# Fitting a minibinder to the helices of a DUF222 protein

How does a small protein grip a helical surface where greasy side chains lie beside charged ones? It has to cover the nonpolar groups closely, yet any polar group it takes away from water needs a new partner. That is the problem posed by our target, a DUF222 domain-containing protein from Streptosporangiaceae.

Target sequence: MQGHASTRSWLRGGCGLDGGSAGRVLGLAVELVRLPVVAARFAEGSLSEGVVAAICAAVSGLSDEQVGVAEPILVGLADEAGPAEVARAGRFLREILDPGWAEKESEADHGRRFLRVRPTGSGGVEGEFRLPREAGARLRAWLDAYARPKVEGDERSLRVRNADALIALLDSKVTTELLVLVP

The starting binder, 91 residues long: PATLEELKRRIVEVLPKSSGPASDAGIKLFFAVQLLKQGKVDLAERLVDAAGGPVDEAKERKDPNYERYYRLHRELKAAVERARAEEEARR

The predicted pose of the binder on its target:
Amino acid sequence: MQGHASTRSWLRGGCGLDGGSAGRVLGLAVELVRLPVVAARFAEGSLSEGVVAAICAAVSGLSDEQVGVAEPILVGLADEAGPAEVARAGRFLREILDPGWAEKESEADHGRRFLRVRPTGSGGVEGEFRLPREAGARLRAWLDAYARPKVEGDERSLRVRNADALIALLDSKVTTELLVLVP
Amino acid sequence: PATLEELKRRIVEVLPKSSGPASDAGIKLFFAVQLLKQGKVDLAERLVDAAGGPVDEAKERKDPNYERYYRLHRELKAAVERARAEEEARR
């Protein structure tokens, strides 16, 4: 006794589809061979044809290993959301499986960096900035270490303590180089 | 702390209402949750990190769902750190 003689036979036996629908479902059957969870859910009627088509489109052209990672993720989304959300996730999945995605993401983060400064009426500066993830983490670590209240009863606000920590960093350019060696 | 199922549910709840950077953040965080469930902590961490930019952009654009994604992002960072600590403990 064969469990799954062929995907086409399984689909026709389970659905009773007309000729046009059967053609589309047979087109999906190639991908369903690699999607055992989706195939089982479709056969039992717990996933709609639209959702199944979106998942099959999302994994088209991926390696079998990539499909193994993708299937549980896409099924999990399908249980909680509709076909539109599955299609968006599928498009993102294809993007992140593109060679070089990690570098593209890092380059995009790096590209969003900026620093704008404006003089104030009293001769100082004000402004805003954005740092990439790694540089931002280093700044946060510096502030966590150096903007703490100095003693019990320190009444400076967090903003003021952060500013004082930044002033100290600017005052100690040599110390900044030494901080690579000593936290 | 929120379980992975709770985090997944909260992401899926807001994701259909999201567009632009908020949607990008939501998709990345959803993949991260699912990768954590598969035990793929390194990949999940990279996706949580990559969601930071889109969350920041959602703030700049005053996206109505920014606060939800900000909190989800922080909670998933914590979940990644817990999963990594558990990996270390098993060694």
């Amino acid at each position: 006794m064969q469990g799954h003689a062929s995907t086409r036979s399984w689909l026709r036996g389970g659905c009773g589809l007309d000729g046009g629908s059967a053609g589309r479902v047979l087109g999906l059957a190639v991908e369903l061979v690699r999607l055992p969870v989706v195939a089982a859910r479709f056969a039992e009627g717990s996933l709609s044809e639209g959702v199944v088509a979106a998942i099959c489109a999302a994994v088209s052209g991926l390696s079998d290993e990539q499909v193994g990672v993708a299937e549980p993720i896409l099924v999990g989304l399908a249980d909680e959301a509709g076909p539109a959300e599955v299609a968006r996730a599928g498009r993102f999945l294809r993007e992140i499986l593109d060679p070089g995605w990690a570098e593209k993401e890092s380059e995009a983060d790096h590209g969003r960096r900026f620093l704008r400064v404006r003089p104030t009426g009293s001769g100082g500066v004000e402004g805003e900035f954005r740092l990439p993830r790694e540089a931002g983490a280093r700044l946060r670590a510096w502030l966590d270490a150096y903007a703490r209240p100095k003693v019990e009863g320190d009444e400076r606000s967090l903003r003021v303590r952060n500013a004082d920590a930044l002033i100290a960093l600017l005052d100690s350019k040599v110390t900044t180089e030494l901080l690579v060696l000593v936290p | 702390p929120a379980t992975l199922e709770e985090l997944k549910r909260r992401i899926v709840e807001v994701l259909p209402k999201s567009s632009g950077p908020a949607s990008d953040a939501g998709i990345k965080l959803f993949f991260a949750v699912q990768l954590l469930k598969q035990g793929k902590v390194d990949l999940a961490e990279r996706l949580v990190d990559a969601a930071g930019g889109p969350v920041d952009e959602a703030k700049e654009r005053k996206d109505p769902n920014y606060e939800r994604y900000y909190r989800l992002h922080r909670e998933l960072k914590a979940a990644v750190e817990r999963a990594r600590a558990e990996e270390e403990a098993r060694r």

In the starting model, the binder's second helix supplies most of the interface, facing target residues that include I73, L77, R88 and F92. Every change below is made to the binder. All structures here are computed, and the effect of each change is inferred from a computer's assessment of the predicted interface rather than measured.

## 1. Q38L

In which direction does Q38L push predicted binding? Downward. Binder Q38, on helix 2, makes a hydrogen bond to the backbone of target V69. Leucine's side chain cannot make that bond, which may explain the loss, although the variant is not placed reliably enough to show what leucine does instead.

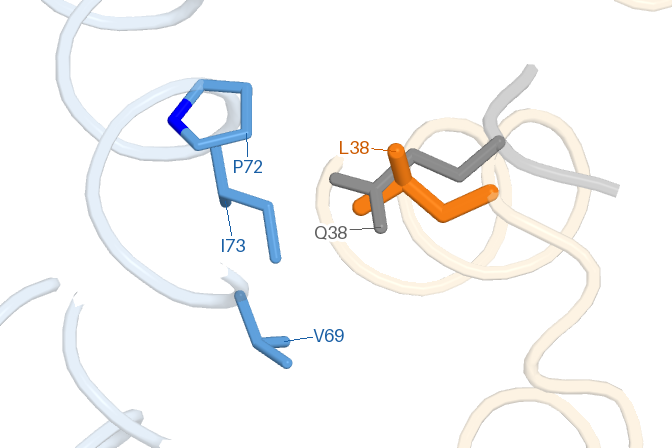
Q38L beside target V69, P72 and I73, with the old side chain in gray, the new one in orange and target residues in blue. Throughout, dashed lines are the polar contacts of just the one model drawn; the text follows the consensus of the predictions, so the two can differ.

## 2. E57Q

With E57Q, does the binder become less sticky toward the target? No, it is predicted to be about equally sticky. Binder E57, on helix 3, has no consistent partner on the target, so its charge may matter little. The variant's placement is uncertain, and we keep the starting design.

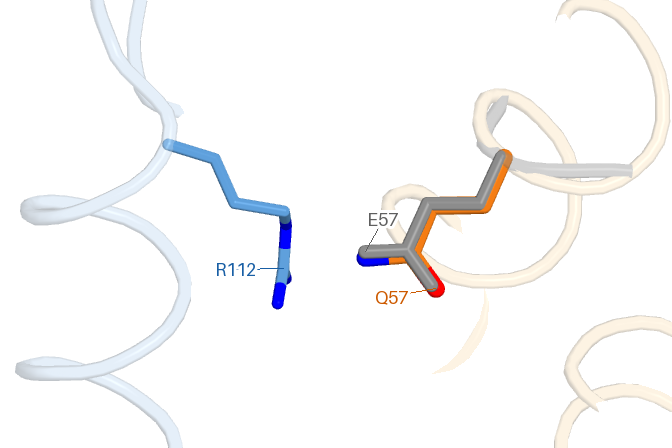
E57Q near target R112, with the variant superimposed on the earlier design's pose.

## 3. L15A

Does L15A outperform the best design so far? No, they are predicted to bind much alike. Binder L15, on helix 1, only grazes target L77, and the shorter alanine has no lasting contact. So faint a touch apparently adds little here, but removing it gains nothing, and leucine stays.

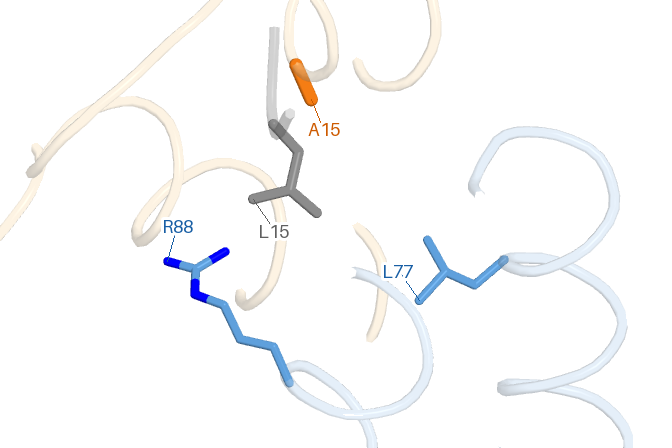
L15A with target L77 and R88.

## 4. F31Y

Which way would you expect F31Y to shift affinity? Downward; predicted affinity drops. Binder F31, on helix 2, lies against target I73, A89, F92 and L93. Tyrosine adds a hydroxyl at the ring's far end, where it may lack room or a hydrogen-bond partner. That remains an inference, because the variant has no well-defined binding position.

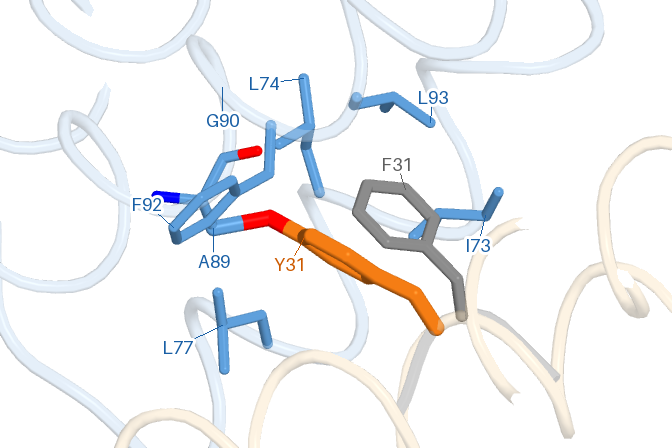
F31Y among target I73, L74, L77, A89, F92 and L93.

## 5. Q34W

Where does Q34W push binding? Downward, in the prediction. Binder Q34, on helix 2, rests against target I73. Tryptophan offers more nonpolar surface, but its rigid double ring may be too bulky for this spot. The model gives no dependable arrangement in which to check.

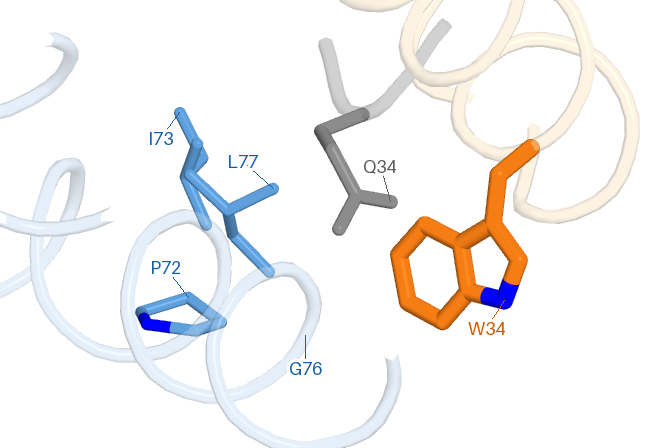
Q34W with target P72, I73, G76 and L77, the variant overlaid on the earlier design's pose.

## 6. F30L

Does F30L leave the binder less sticky? Yes, it is predicted to be less sticky. Binder F30, on helix 2, covers target I73, G76 and L77. Glycine leaves a shallow spot on a helix that a broad ring can fill, and leucine probably covers it less well, though this variant's contacts are uncertain.

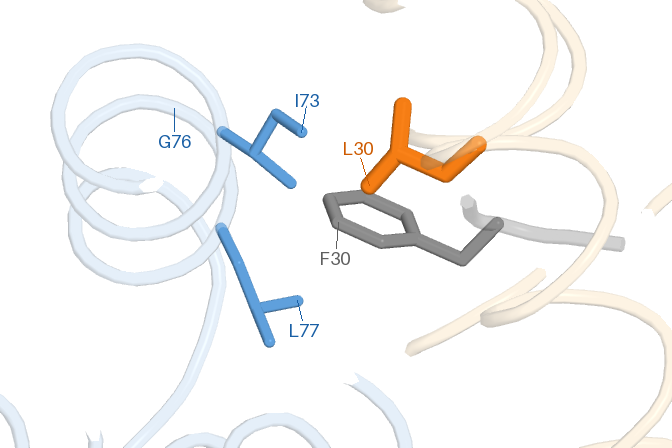
F30L with target I73, G76 and L77.

## 7. Q34N

Does Q34N outperform the best design so far, still our starting sequence? Yes, its predicted binding is far better. Asparagine keeps glutamine's amide on a side chain one carbon shorter, and it still touches target I73.

The binder as a whole shifts, however: its I27 now reaches target L77 and E85, and its F31 reaches target L74. A shorter residue at position 34 may let the helices settle together more favorably, which would also fit the loss with tryptophan. We carry Q34N forward.

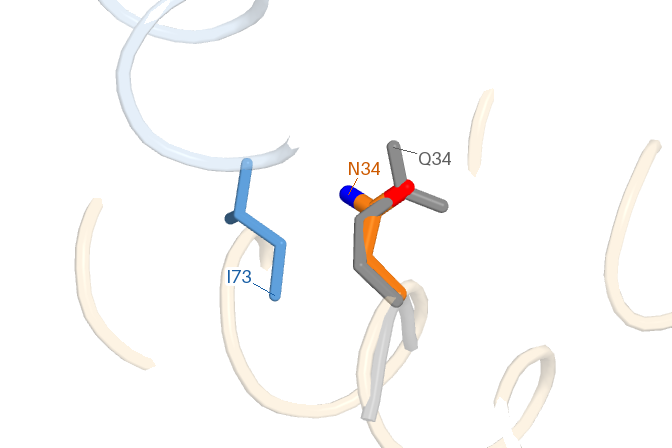
Q34N beside target I73, with the old binder superimposed on the new pose.

## 8. D24N

Can you predict how D24N shifts affinity? Downward; computed affinity drops sharply. In the best design so far, binder D24 on helix 2 forms a salt bridge with target R88. Asparagine has nearly the same shape without the negative charge, and the variant finds no reliable position on the target. The charge therefore seems to be what matters.

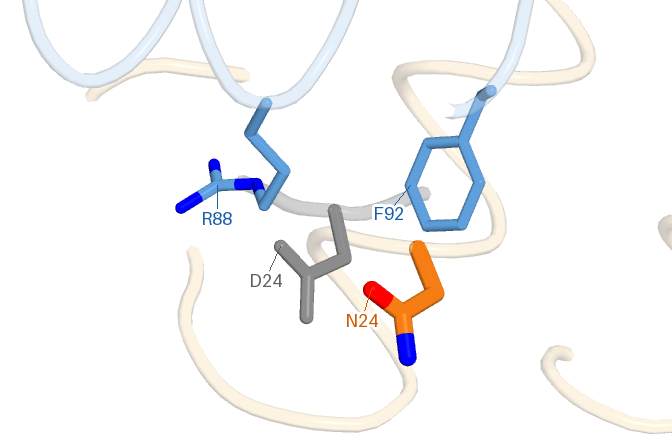
D24N with target R88 and F92.

## 9. L15D

In which direction does L15D push predicted binding? Steeply downward. Leucine's light touch on target L77 disappears, and aspartate finds no steady partner. Binder I27 also loses target L77 and E85, while binder F30 loses target I73.

Alanine is tolerated here in the starting design, so lost bulk may not be the whole story. A charge that is costly to bury could disturb the nonpolar packing nearby.

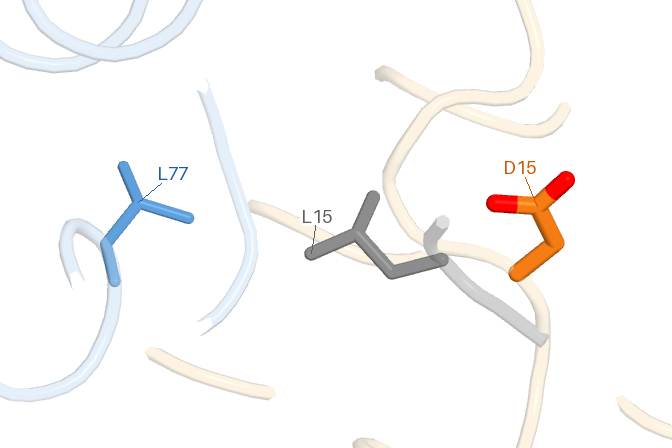
L15D with target L77.

## 10. L35A

With L35A, does the binder lose stickiness? Yes, it is predicted to be much less sticky. Binder L35, on helix 2, presses against target I73. Alanine's methyl group is probably too short to cover that branched, oily side chain, and the model can no longer place the binder with confidence.

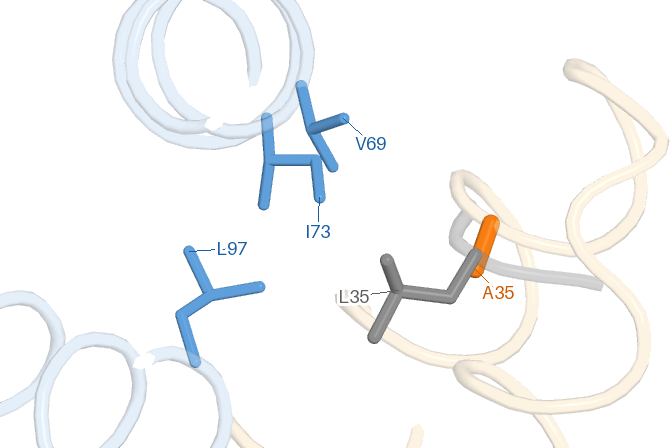
L35A with target V69, I73 and L97.

## 11. D24V

Does D24V beat the best design so far? No, its predicted binding falls far short. Valine cannot replace binder D24's salt bridge to target R88, and no trustworthy arrangement emerges. A polar and a nonpolar replacement now both fare badly, strengthening the case for a negative charge here.

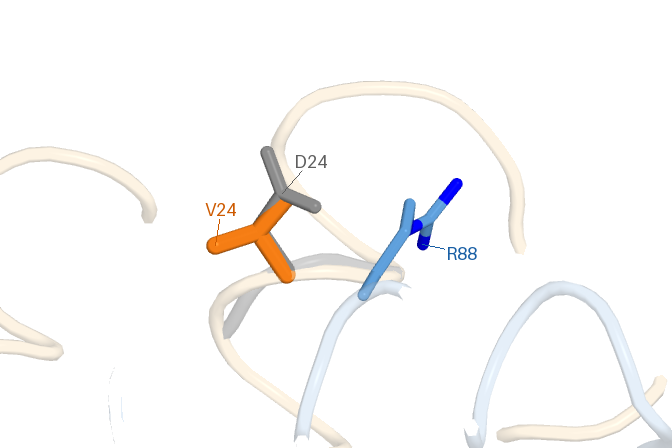
D24V beside target R88, with the variant overlaid on the earlier design's pose.

## 12. R46I

Which way should R46I move affinity? Downward; the predicted drop is large. Binder R46, on helix 3, lies against target I96, and so does the isoleucine replacing it. The contacts do not explain this result.

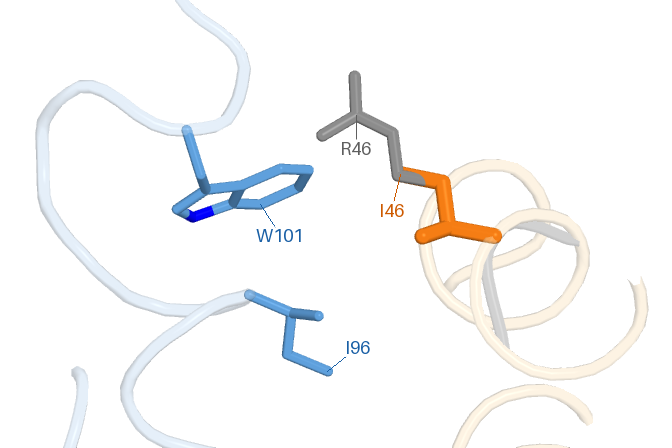
R46I with target I96 and W101, the old binder overlaid on the new pose.

## 13. L15M

In which direction does L15M push modelled binding? Downward. Methionine settles against target L77, which leucine only brushes, and binder I27 gains contact with target R88. But I27 loses target L77, and binder L43 loses target L97. A closer contact at one position seems to come at the expense of the fit elsewhere.

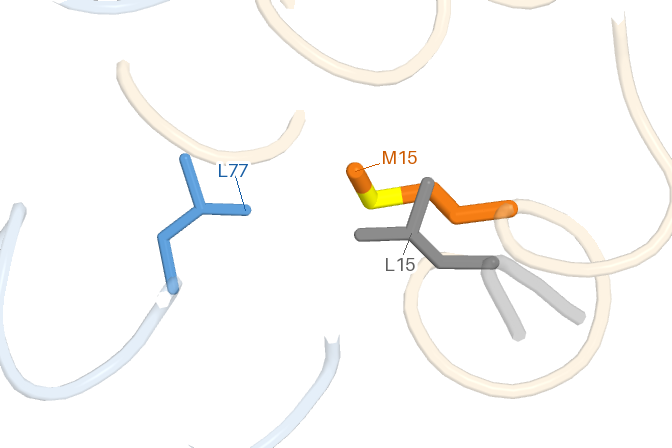
L15M with target L77.

## 14. L43I

Does L43I make the binder less sticky? Yes, according to the prediction. Binder L43, on helix 3, meets target I96 and L97, whereas isoleucine, which branches closer to the backbone, holds no steady contact.

Elsewhere, binder D49 picks up target R133, and binder A50 picks up target W101 and E105. Meanwhile binder I27 loses target L77 and E85, and binder F31 loses target L74. The new contacts apparently do not repay those lost at the main patch.

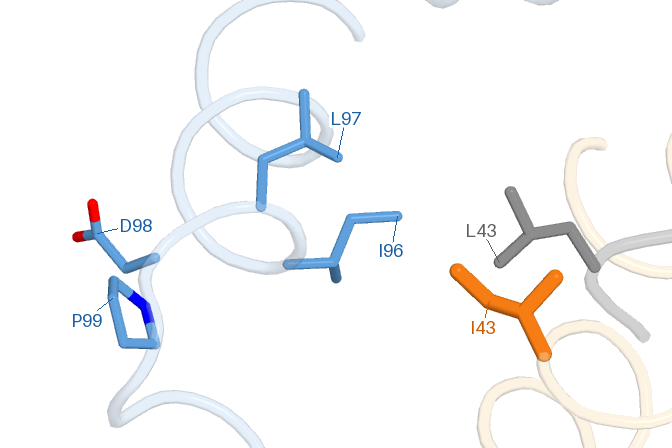
L43I with target I96, L97, D98 and P99.

## 15. F31N

Does F31N outperform the best design so far? Yes, it is predicted to bind better. The binder's phenylalanine touches target I73, L74, A89, F92 and L93. Asparagine gives up much of that packing, but stays against L93 and forms a hydrogen bond to the backbone of A89.

Binder D24 also gains target F92, binder I27 trades target L77 for R88, and binder L43 loses target L97. A compact polar group with a backbone partner plausibly fits where tyrosine's distant hydroxyl does not, though the tyrosine variant lacks Q34N. We carry F31N forward alongside Q34N.

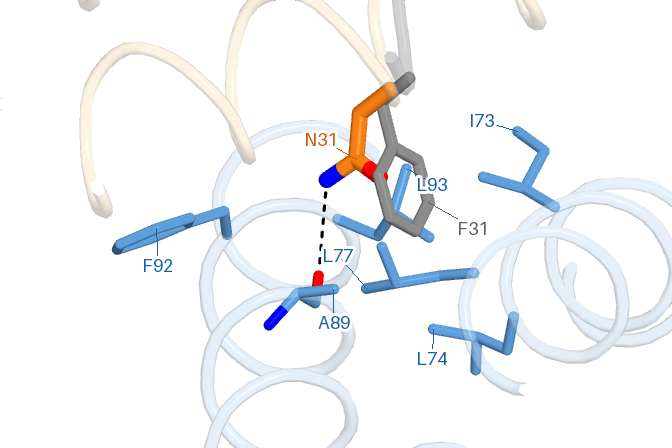
F31N among target I73, L74, L77, A89, F92 and L93.

## 16. L47Y

How do you expect L47Y to shift affinity? Downward; predicted affinity falls a long way. Binder L47, on helix 3, rests on target I96. Tyrosine keeps that contact, and it both packs against target F92 and L93 and hydrogen-bonds to their backbone. Yet binder N31 loses its bond to target A89. The larger ring may win its own contacts by displacing a more valuable one.

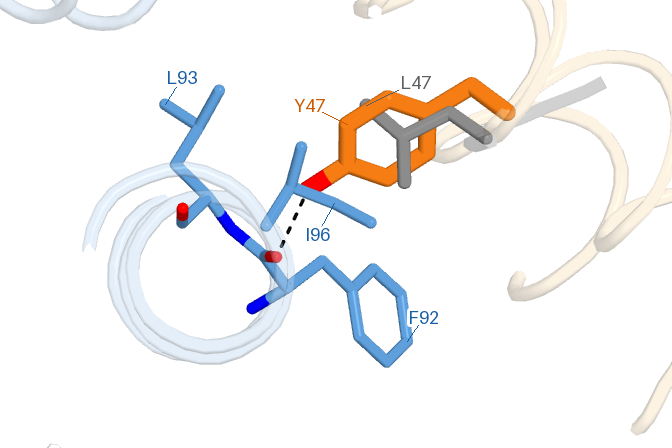
L47Y with target F92, L93 and I96.

## What does this target want from a binder?

The best design overall is Q34N/F31N, which has a confidently modelled interface and is predicted to bind far better than the start.

Final sequence: PATLEELKRRIVEVLPKSSGPASDAGIKLFNAVNLLKQGKVDLAERLVDAAGGPVDEAKERKDPNYERYYRLHRELKAAVERARAEEEARR

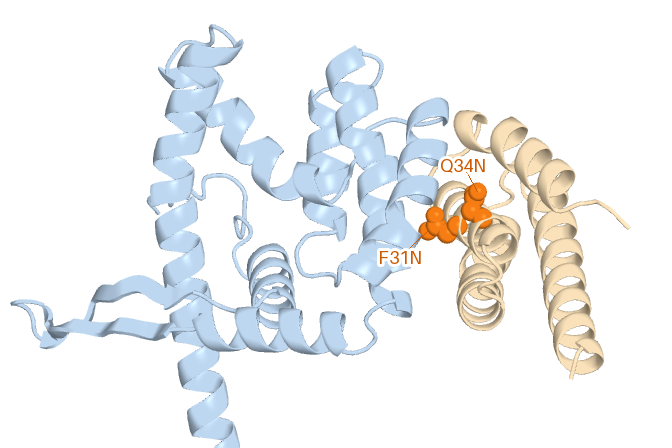
The whole final complex, with the target in pale blue, the binder in pale orange and the side chains changed by Q34N/F31N as orange spheres.

The predictions favor an interface carried by binder helix 2. It works best with a negative charge at 24 facing target R88, an aromatic ring at 30 over target G76, and leucine at 35 against target I73. Short amides suit positions 31 and 34, the first bonding to the backbone of target A89 and the second resting on target I73. Glutamine at 38 supplies a hydrogen bond to the backbone of target V69. Binder V12, S23, I27 and K28 also touch the target, but their preferences are untested.

On helix 3, the predictions favor keeping binder L43, R46 and L47 around target I96. They argue against neutralizing position 24, shrinking 30 or 35, making 38 nonpolar, putting aspartate or methionine at 15, and adding large rings at 34 or 47. At this site, predicted binding seems to depend more on how the helices sit together than on how much any one side chain touches.